Exploring a nanobody interface on a PqqD family protein

The target is a PqqD family protein from Dyadobacter: MKYQLTSDQISSKVAGETVILNHNKGAYFGLDEVGVLIWDTLEKGPQTIDSLCDVVTQTYDVDMDTCKEDIDSLLKDLISEKLVEEIK

The starting binder is a nanobody: QVQLVESGGGLVQAGGSLRLSCAASGIIVSNYAMAWYRQDPGKQRALVARIKTDGTTAYDDSVKGRFTISRDNAKNTVHLQMNSLKPEDTAVYYCNALREETGFGYWGQGTQVTVSS

Predicted complex (target, then binder):
């Protein structure tokens, strides 16, 4: 399963731990530092949970199983707000 | 649709008080770390106060003893009681809700606080 950013996003960064994401529907969102790393990786193109975990574990000291669980939860949040979509 | 709507801002003289409110819909505030941030013109947003899901609070050093963050679960609101206001407290104040498990969250549109000398 691959994941990609939806096409109607506007984003900007606030220093440190939070990214402000403007959506066409007027909603404002934020991400912590790990979430920003995942978002920046998705901006490069479609990703799998495994490829996102590879990026996160290279930067942060977290075991692979915990990383996959955390990323899956974040992706579900992002999908529920239509910021990310699943693709084959 | 999640919304955070701030209110209670305005113009106040130094030494005065304001109470900011953040009304949430689409989330239950007790499930989120709720926070107030401020933004000065030309600067990035900075944390003022946070209340975690377990009730633990944190404050920027410049506001300790003057500001109090609180959560009213029955009304699904978060408040910032601002006492002993100073001109340097002048800023736009934003409500933030952060899901502690994922680091994903929401921002309000902001409310202006202006403190005259």
């Amino acid at each position: 399963m691959k994941y990609q950013l939806t096409s109607d996003q506007i984003s900007s960064k606030v220093a440190g731990e939070t990214v402000i994401l403007n959506h066409n529907k007027g909603a404002y969102f934020g991400l912590d530092e790990v979430g920003v790393l995942i978002w920046d990786t998705l901006e490069k193109g479609p990703q799998t949970i495994d490829s996102l975990c590879d990026v996160v574990t290279q930067t942060y000291d977290v075991d692979m199983d915990t990383c996959k669980e955390d990323i899956d939860s974040l992706l579900k949040d992002l999908i529920s707000e239509k910021l990310v979509e699943e693709i084959k | 649709q999640v919304q955070l709507v701030e209110s209670g801002g305005g113009l106040v003289q130094a030494g005065g008080s304001l109470r900011l409110s953040c009304a949430a819909s689409g989330i239950i505030v007790s499930n989120y770390a709720m926070a107030w941030y401020r933004q000065d013109p030309g600067k990035q947003r900075a944390l003022v106060a946070r209340i975690k899901t377990d009730g633990t609070t944190a404050y920027d050093d410049s506001v300790k003893g003057r500001f109090t963050i609180s959560r009213d679960n029955a009304k699904n609101t978060v408040h910032l009681q601002m006492n002993s206001l100073k001109p340097e407290d002048t800023a736009v104040y934003y409500c933030n809700a952060l899901r502690e498990e994922t680091g994903f969250g929401y921002w309000g549109q902001g409310t202006q606080v202006t403190v005259s000398s």

The binder's CDR3 loop runs along a target strand, with G103, G105 and framework residue W107 making backbone hydrogen bonds to target D32, G30 and Y28, respectively. Beside the strand, a target helix presents leucines and the acidic D77 and E81. Numbering is sequential along each chain and follows no antibody scheme.

All structures and binding outcomes here are computed rather than measured. Each trial makes substitutions in the incumbent, the best binder so far.

Q: In CDR3, T102 hydrogen-bonds to target D77, and F104 nestles among target F29, L31, L78 and L83. Does a T102A, F104M variant bind less or more avidly than the incumbent?

A: Far less avidly, the prediction says, and no reliable binding pose emerges. Losing either the hydroxyl or the aromatic ring could be responsible.

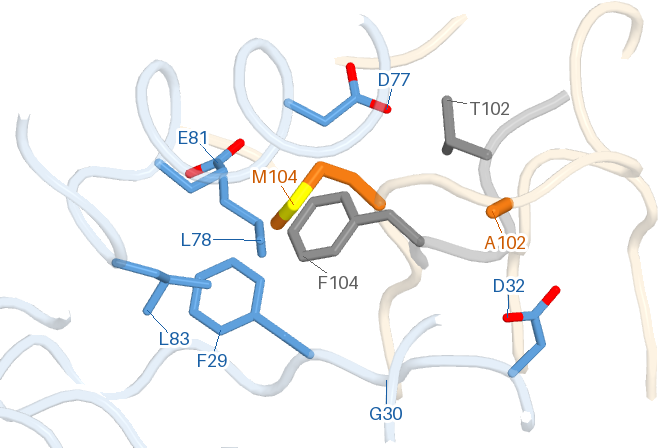
F104M and T102A are overlaid on the earlier pose, with old side chains gray, new ones orange and target residues, including F29, D77 and L78, blue. Dashes in these pictures mark polar contacts in a single prediction; a bond that most other predictions lack is treated as absent in the text.

Q: F104Y adds a hydroxyl to that same ring, and G105T puts a branched side chain on the glycine paired with target G30. Is this variant worth pursuing?

A: No, its predicted binding is far worse, with no dependable placement. A hydroxyl may be costly among leucines, or threonine may crowd the strand.

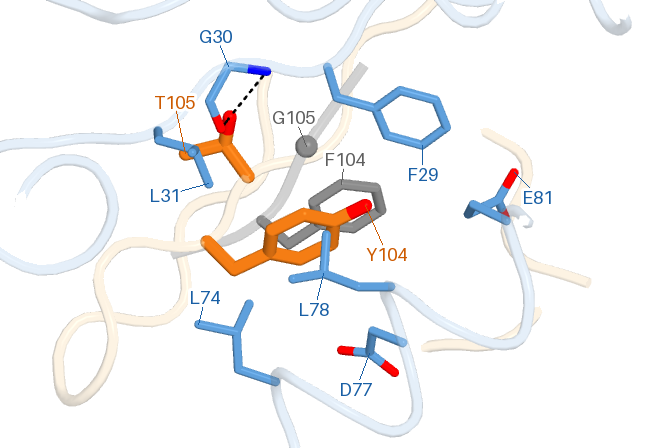
F104Y and G105T appear with target F29, G30, L74 and L78.

Q: Y106 lies against target F29 and hydrogen-bonds to target E81. Would Y106D, with T102I beside target D77 and G105N opposite target G30, tighten or loosen the grip?

A: Loosen it greatly, by prediction, leaving the contacts uncertain. Isoleucine cannot make threonine's side-chain hydrogen bond, and aspartate may repel target E81.

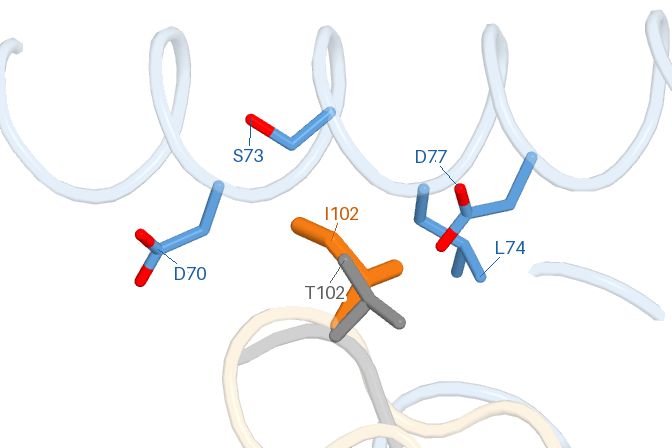
T102I is overlaid on the earlier pose near target S73, L74 and D77.

Q: The same positions, facing target D77, G30 and E81, now receive T102D, G105S and Y106T. Is binding gained or reduced?

A: Sharply reduced in the model, which cannot settle on a pose. An acid beside target D77 and the missing tyrosine ring are plausible causes, though neither is isolated.

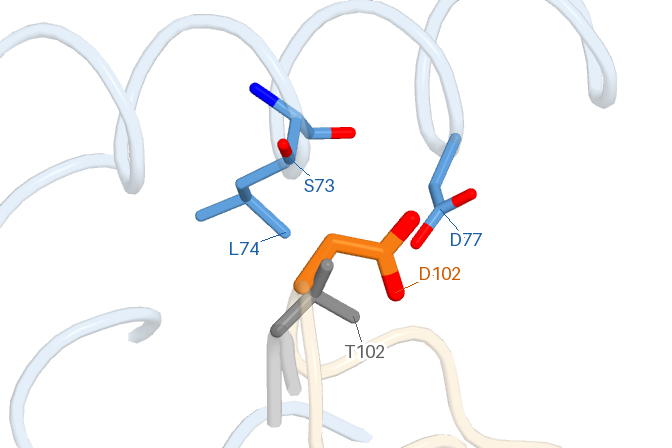
T102D is superimposed on the earlier pose beside target S73, L74 and D77.

Q: G103 and G105 pair with the target backbone, while Y106 reaches target E81. If we make G103A, G105D and Y106F, do we lose affinity?

A: Yes, predicted affinity falls steeply, and the placement is unreliable. The new side chains may disturb the backbone pairing, and phenylalanine lacks tyrosine's hydrogen-bonding hydroxyl.

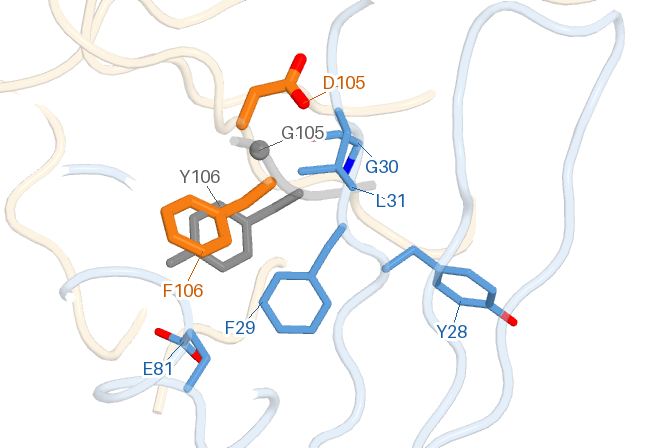
Y106F and G105D appear with target F29, G30 and E81.

Q: I28 in CDR1 has no steady target contact, and G105 bonds to target G30. What should I28L with G105S do to binding strength?

A: Strengthen it, the model predicts, and both substitutions enter the incumbent. S105 keeps the backbone pairing and adds a hydrogen bond to target G30's backbone, while binder W107 gains packing against target Y28. Serine's small size and hydroxyl probably suit this spot, although I28L may contribute. The earlier loss involving G105S now points toward T102D or Y106T.

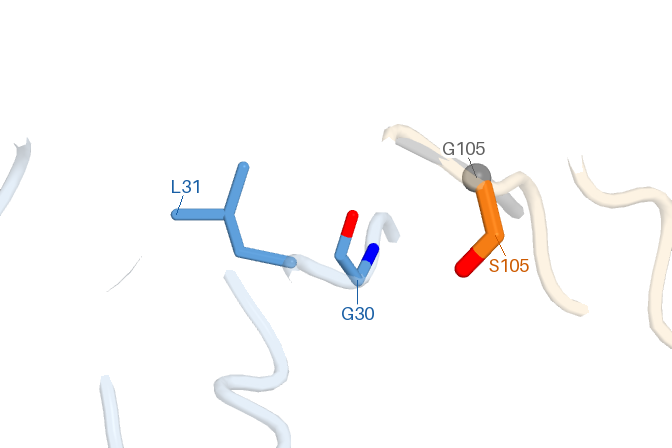
G105S appears with target G30 and L31.

Q: F104 now touches target L74 alongside F29, L78 and L83, and S105 bonds to target G30. Does an F104N, S105D variant bind less or more avidly?

A: Much less avidly in the prediction, with no trustworthy pose. Asparagine probably suits the hydrophobic patch poorly, and aspartate cannot donate a hydrogen bond as serine's hydroxyl can.

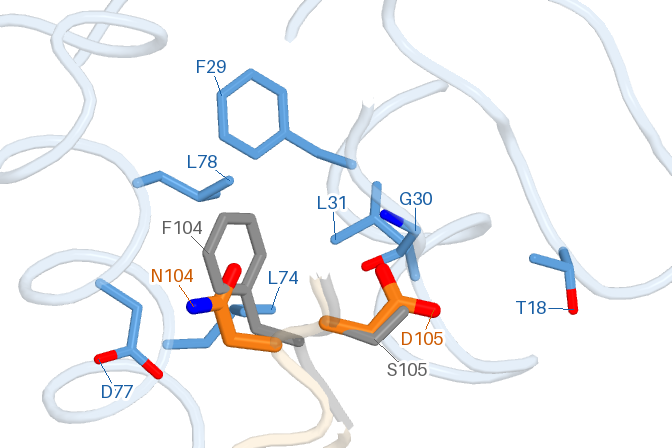
F104N and S105D are overlaid on the earlier pose near target F29, G30 and L78.

Q: In CDR3, R99 forms a salt bridge with target D77, T102 touches target S73, L74 and D77, and S105 pairs with target G30. Is combining R99Y, T102Y and S105D worth pursuing?

A: No, modelled binding is far worse and the contacts are unresolved. Removing a positive charge while adding a negative one may hurt at this acidic site, and Y102 may crowd the helix.

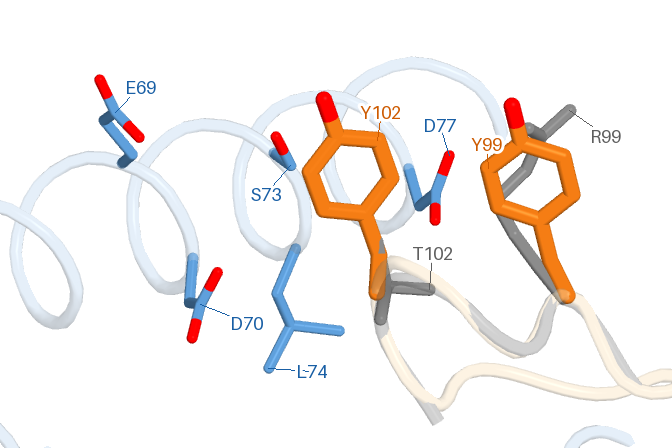
T102Y and R99Y are superimposed on the earlier pose near target S73, L74 and D77.

Q: R99 and T102 both engage target D77, while Y106 engages target E81. Would R99S, T102R and Y106F tighten or loosen the grip?

A: Loosen it severely, according to the model, which finds no convincing pose. Arginine at 102 apparently cannot compensate for the combined changes around these acids.

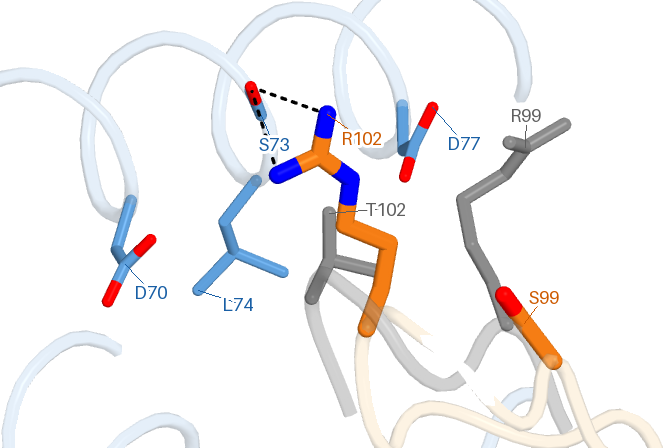
T102R and R99S appear with target D70, S73 and D77.

Q: Y32 and A33 in CDR1 make no lasting target contact, while R99 bridges to target D77. Is binding gained or reduced with Y32V, A33G and R99K?

A: Gained, by prediction, and all three carry forward. K99 keeps the salt bridge and also rests against target D77. Lysine may fit better here, but the CDR1 substitutions, still without steady contacts, could help indirectly.

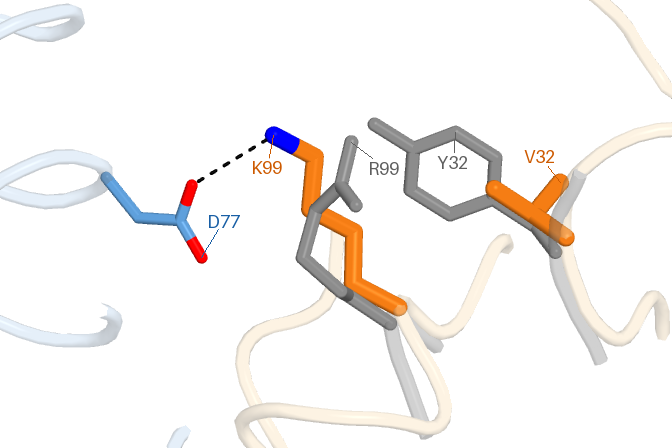
R99K and Y32V are shown with target D77.

Q: D54 and A58 sit in CDR2 without consistently touching the target. If we make D54S and A58N, do we lose affinity?

A: No, predicted affinity is roughly kept, and the incumbent stays. Neither new residue engages the target, which probably explains the indifference.

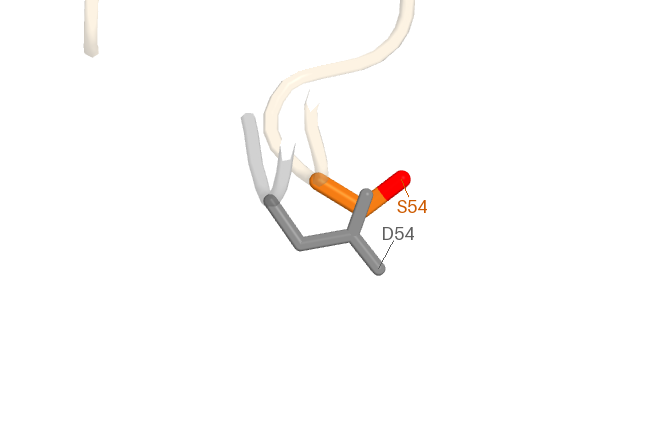
D54S is shown with no target residue close enough to draw.

Q: K99 pairs with target D77, while F104 and Y106 both lean on target F29. What should K99Y, F104V and Y106I do to binding strength?

A: Weaken it greatly, the model predicts, with no clear pose. The salt-bridging charge is gone, and smaller branched side chains probably cannot cover the surface the rings did.

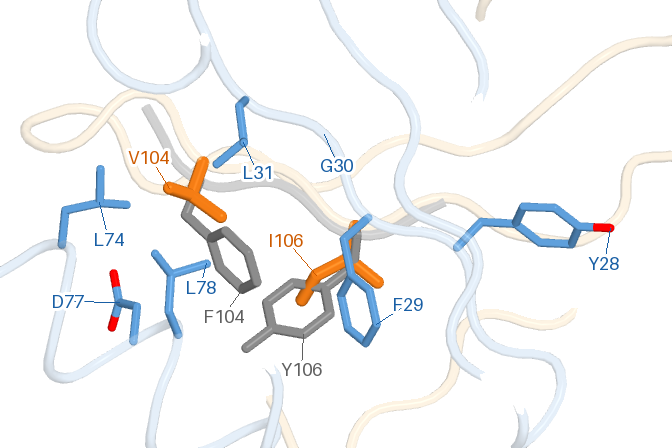
F104V and Y106I are overlaid on the earlier pose near target F29, L31 and L78.

Q: Neither N31 in CDR1 nor A58 in CDR2 has a steady target partner. Does an N31D, A58N variant bind less or more avidly?

A: About equally avidly in the prediction, so neither substitution is kept. Both positions remain unengaged, suggesting that an added acid is tolerable away from the interface.

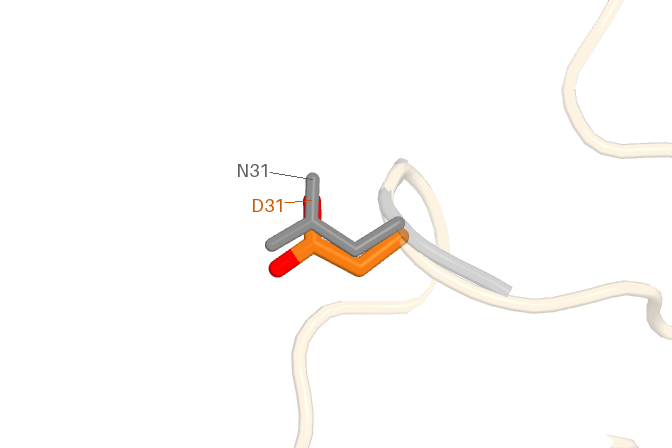
N31D is shown with no target residue within drawing range.

Q: F104 occupies the hydrophobic patch, S105 pairs with target G30, and Y106 meets target F29 and E81. Is an F104G, S105D, Y106M variant worth pursuing?

A: No, computed binding is far worse, and its placement is uncertain. Removing both rings probably strips away much of the packing. Aspartate at 105 is again suspect, but has not been tested alone.

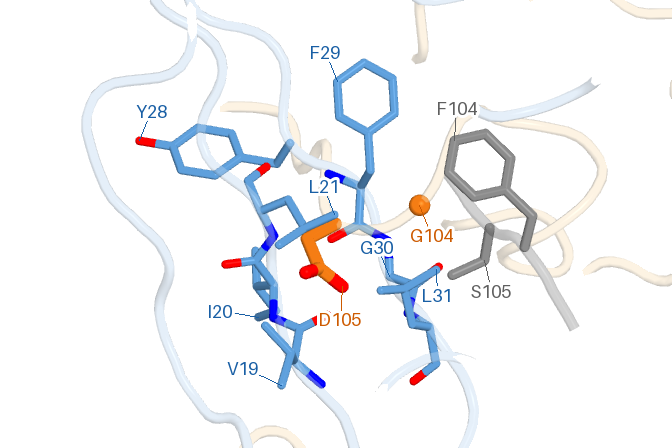
F104G and S105D are superimposed on the earlier pose near target Y28, F29 and G30.

Q: G103 and S105 bond to target D32 and G30, flanking F104 in its hydrophobic patch. Would G103M, F104K and S105N tighten or loosen the grip?

A: Loosen it drastically in the model, leaving no credible pose. Lysine's charge is probably unwelcome among leucines, and larger neighbors may disrupt the backbone pairing.

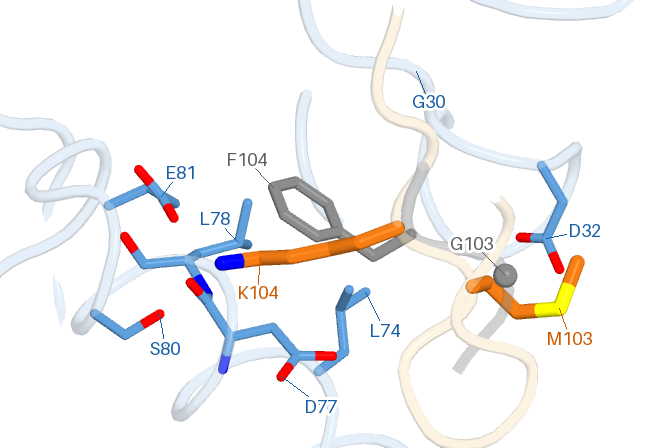
F104K and G103M are overlaid on the earlier pose near target D32, D77 and L78.

Q: T57 and A58 in CDR2 lack persistent target contacts. Is binding gained or reduced with T57I and A58N?

A: Neither; predicted binding is about unchanged, and the incumbent stands. The new side chains find no steady partner either, so they probably lie outside the interface.

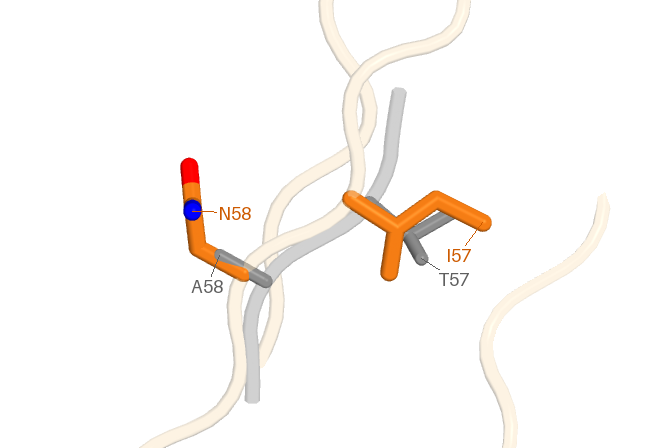
T57I and A58N appear with no target residue near enough to draw.

Q: G103 pairs with the backbone of target D32, and S105 with that of target G30. If we make G103E and S105G, do we lose affinity?

A: Yes, predicted affinity drops heavily, and the contacts cannot be assigned. Glycine at 105 supports a pose in the starting design, so G103E is the likelier cause. Glutamate may restrict the loop or repel target D32 and E33.

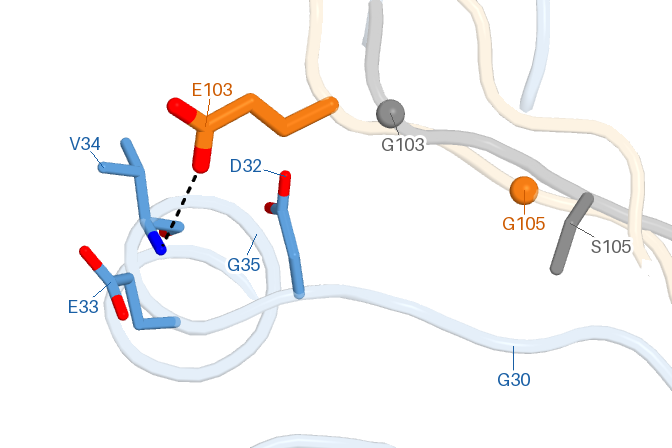
G103E and S105G appear with target G30, D32 and E33.

The best design overall carries I28L, Y32V, A33G, R99K and G105S: QVQLVESGGGLVQAGGSLRLSCAASGILVSNVGMAWYRQDPGKQRALVARIKTDGTTAYDDSVKGRFTISRDNAKNTVHLQMNSLKPEDTAVYYCNALKEETGFSYWGQGTQVTVSS

Its predicted binding is far better than the starting design's, and its interface is modelled with moderate confidence.

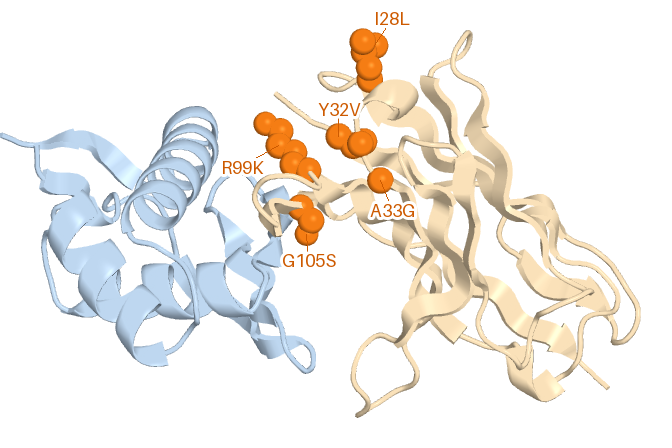
The final complex shows the target in pale blue and the binder in pale orange, with side chains that differ from the start as orange spheres.

The predictions favor a binder whose CDR3 follows the target strand while reaching the neighboring helix. Because substitutions always come in groups, each preference is an inference. Phenylalanine at 104 suits the hydrophobic patch of target F29, L31, L74, L78 and L83. A positive residue at 99, lysine in the best design, and threonine at 102 complement target D77. Tyrosine at 106 offers a ring to target F29 and a hydrogen bond to target E81.

Along the strand, the predictions favor glycine at 103 and a small residue at 105. The best design uses serine there, although its extra hydrogen bond does not persist in the final model. Framework W107 extends the pairing to target Y28, while binder Q44, R45 and Q109 touch target A15, I20 and G26, respectively.

The changes to avoid are those that accompany large predicted losses: replacing F104, Y106, T102 or G103, removing the charge at 99, or going larger than serine at 105. The CDR2 substitutions tried make little predicted difference, and the contacts do not explain any benefit from CDR1.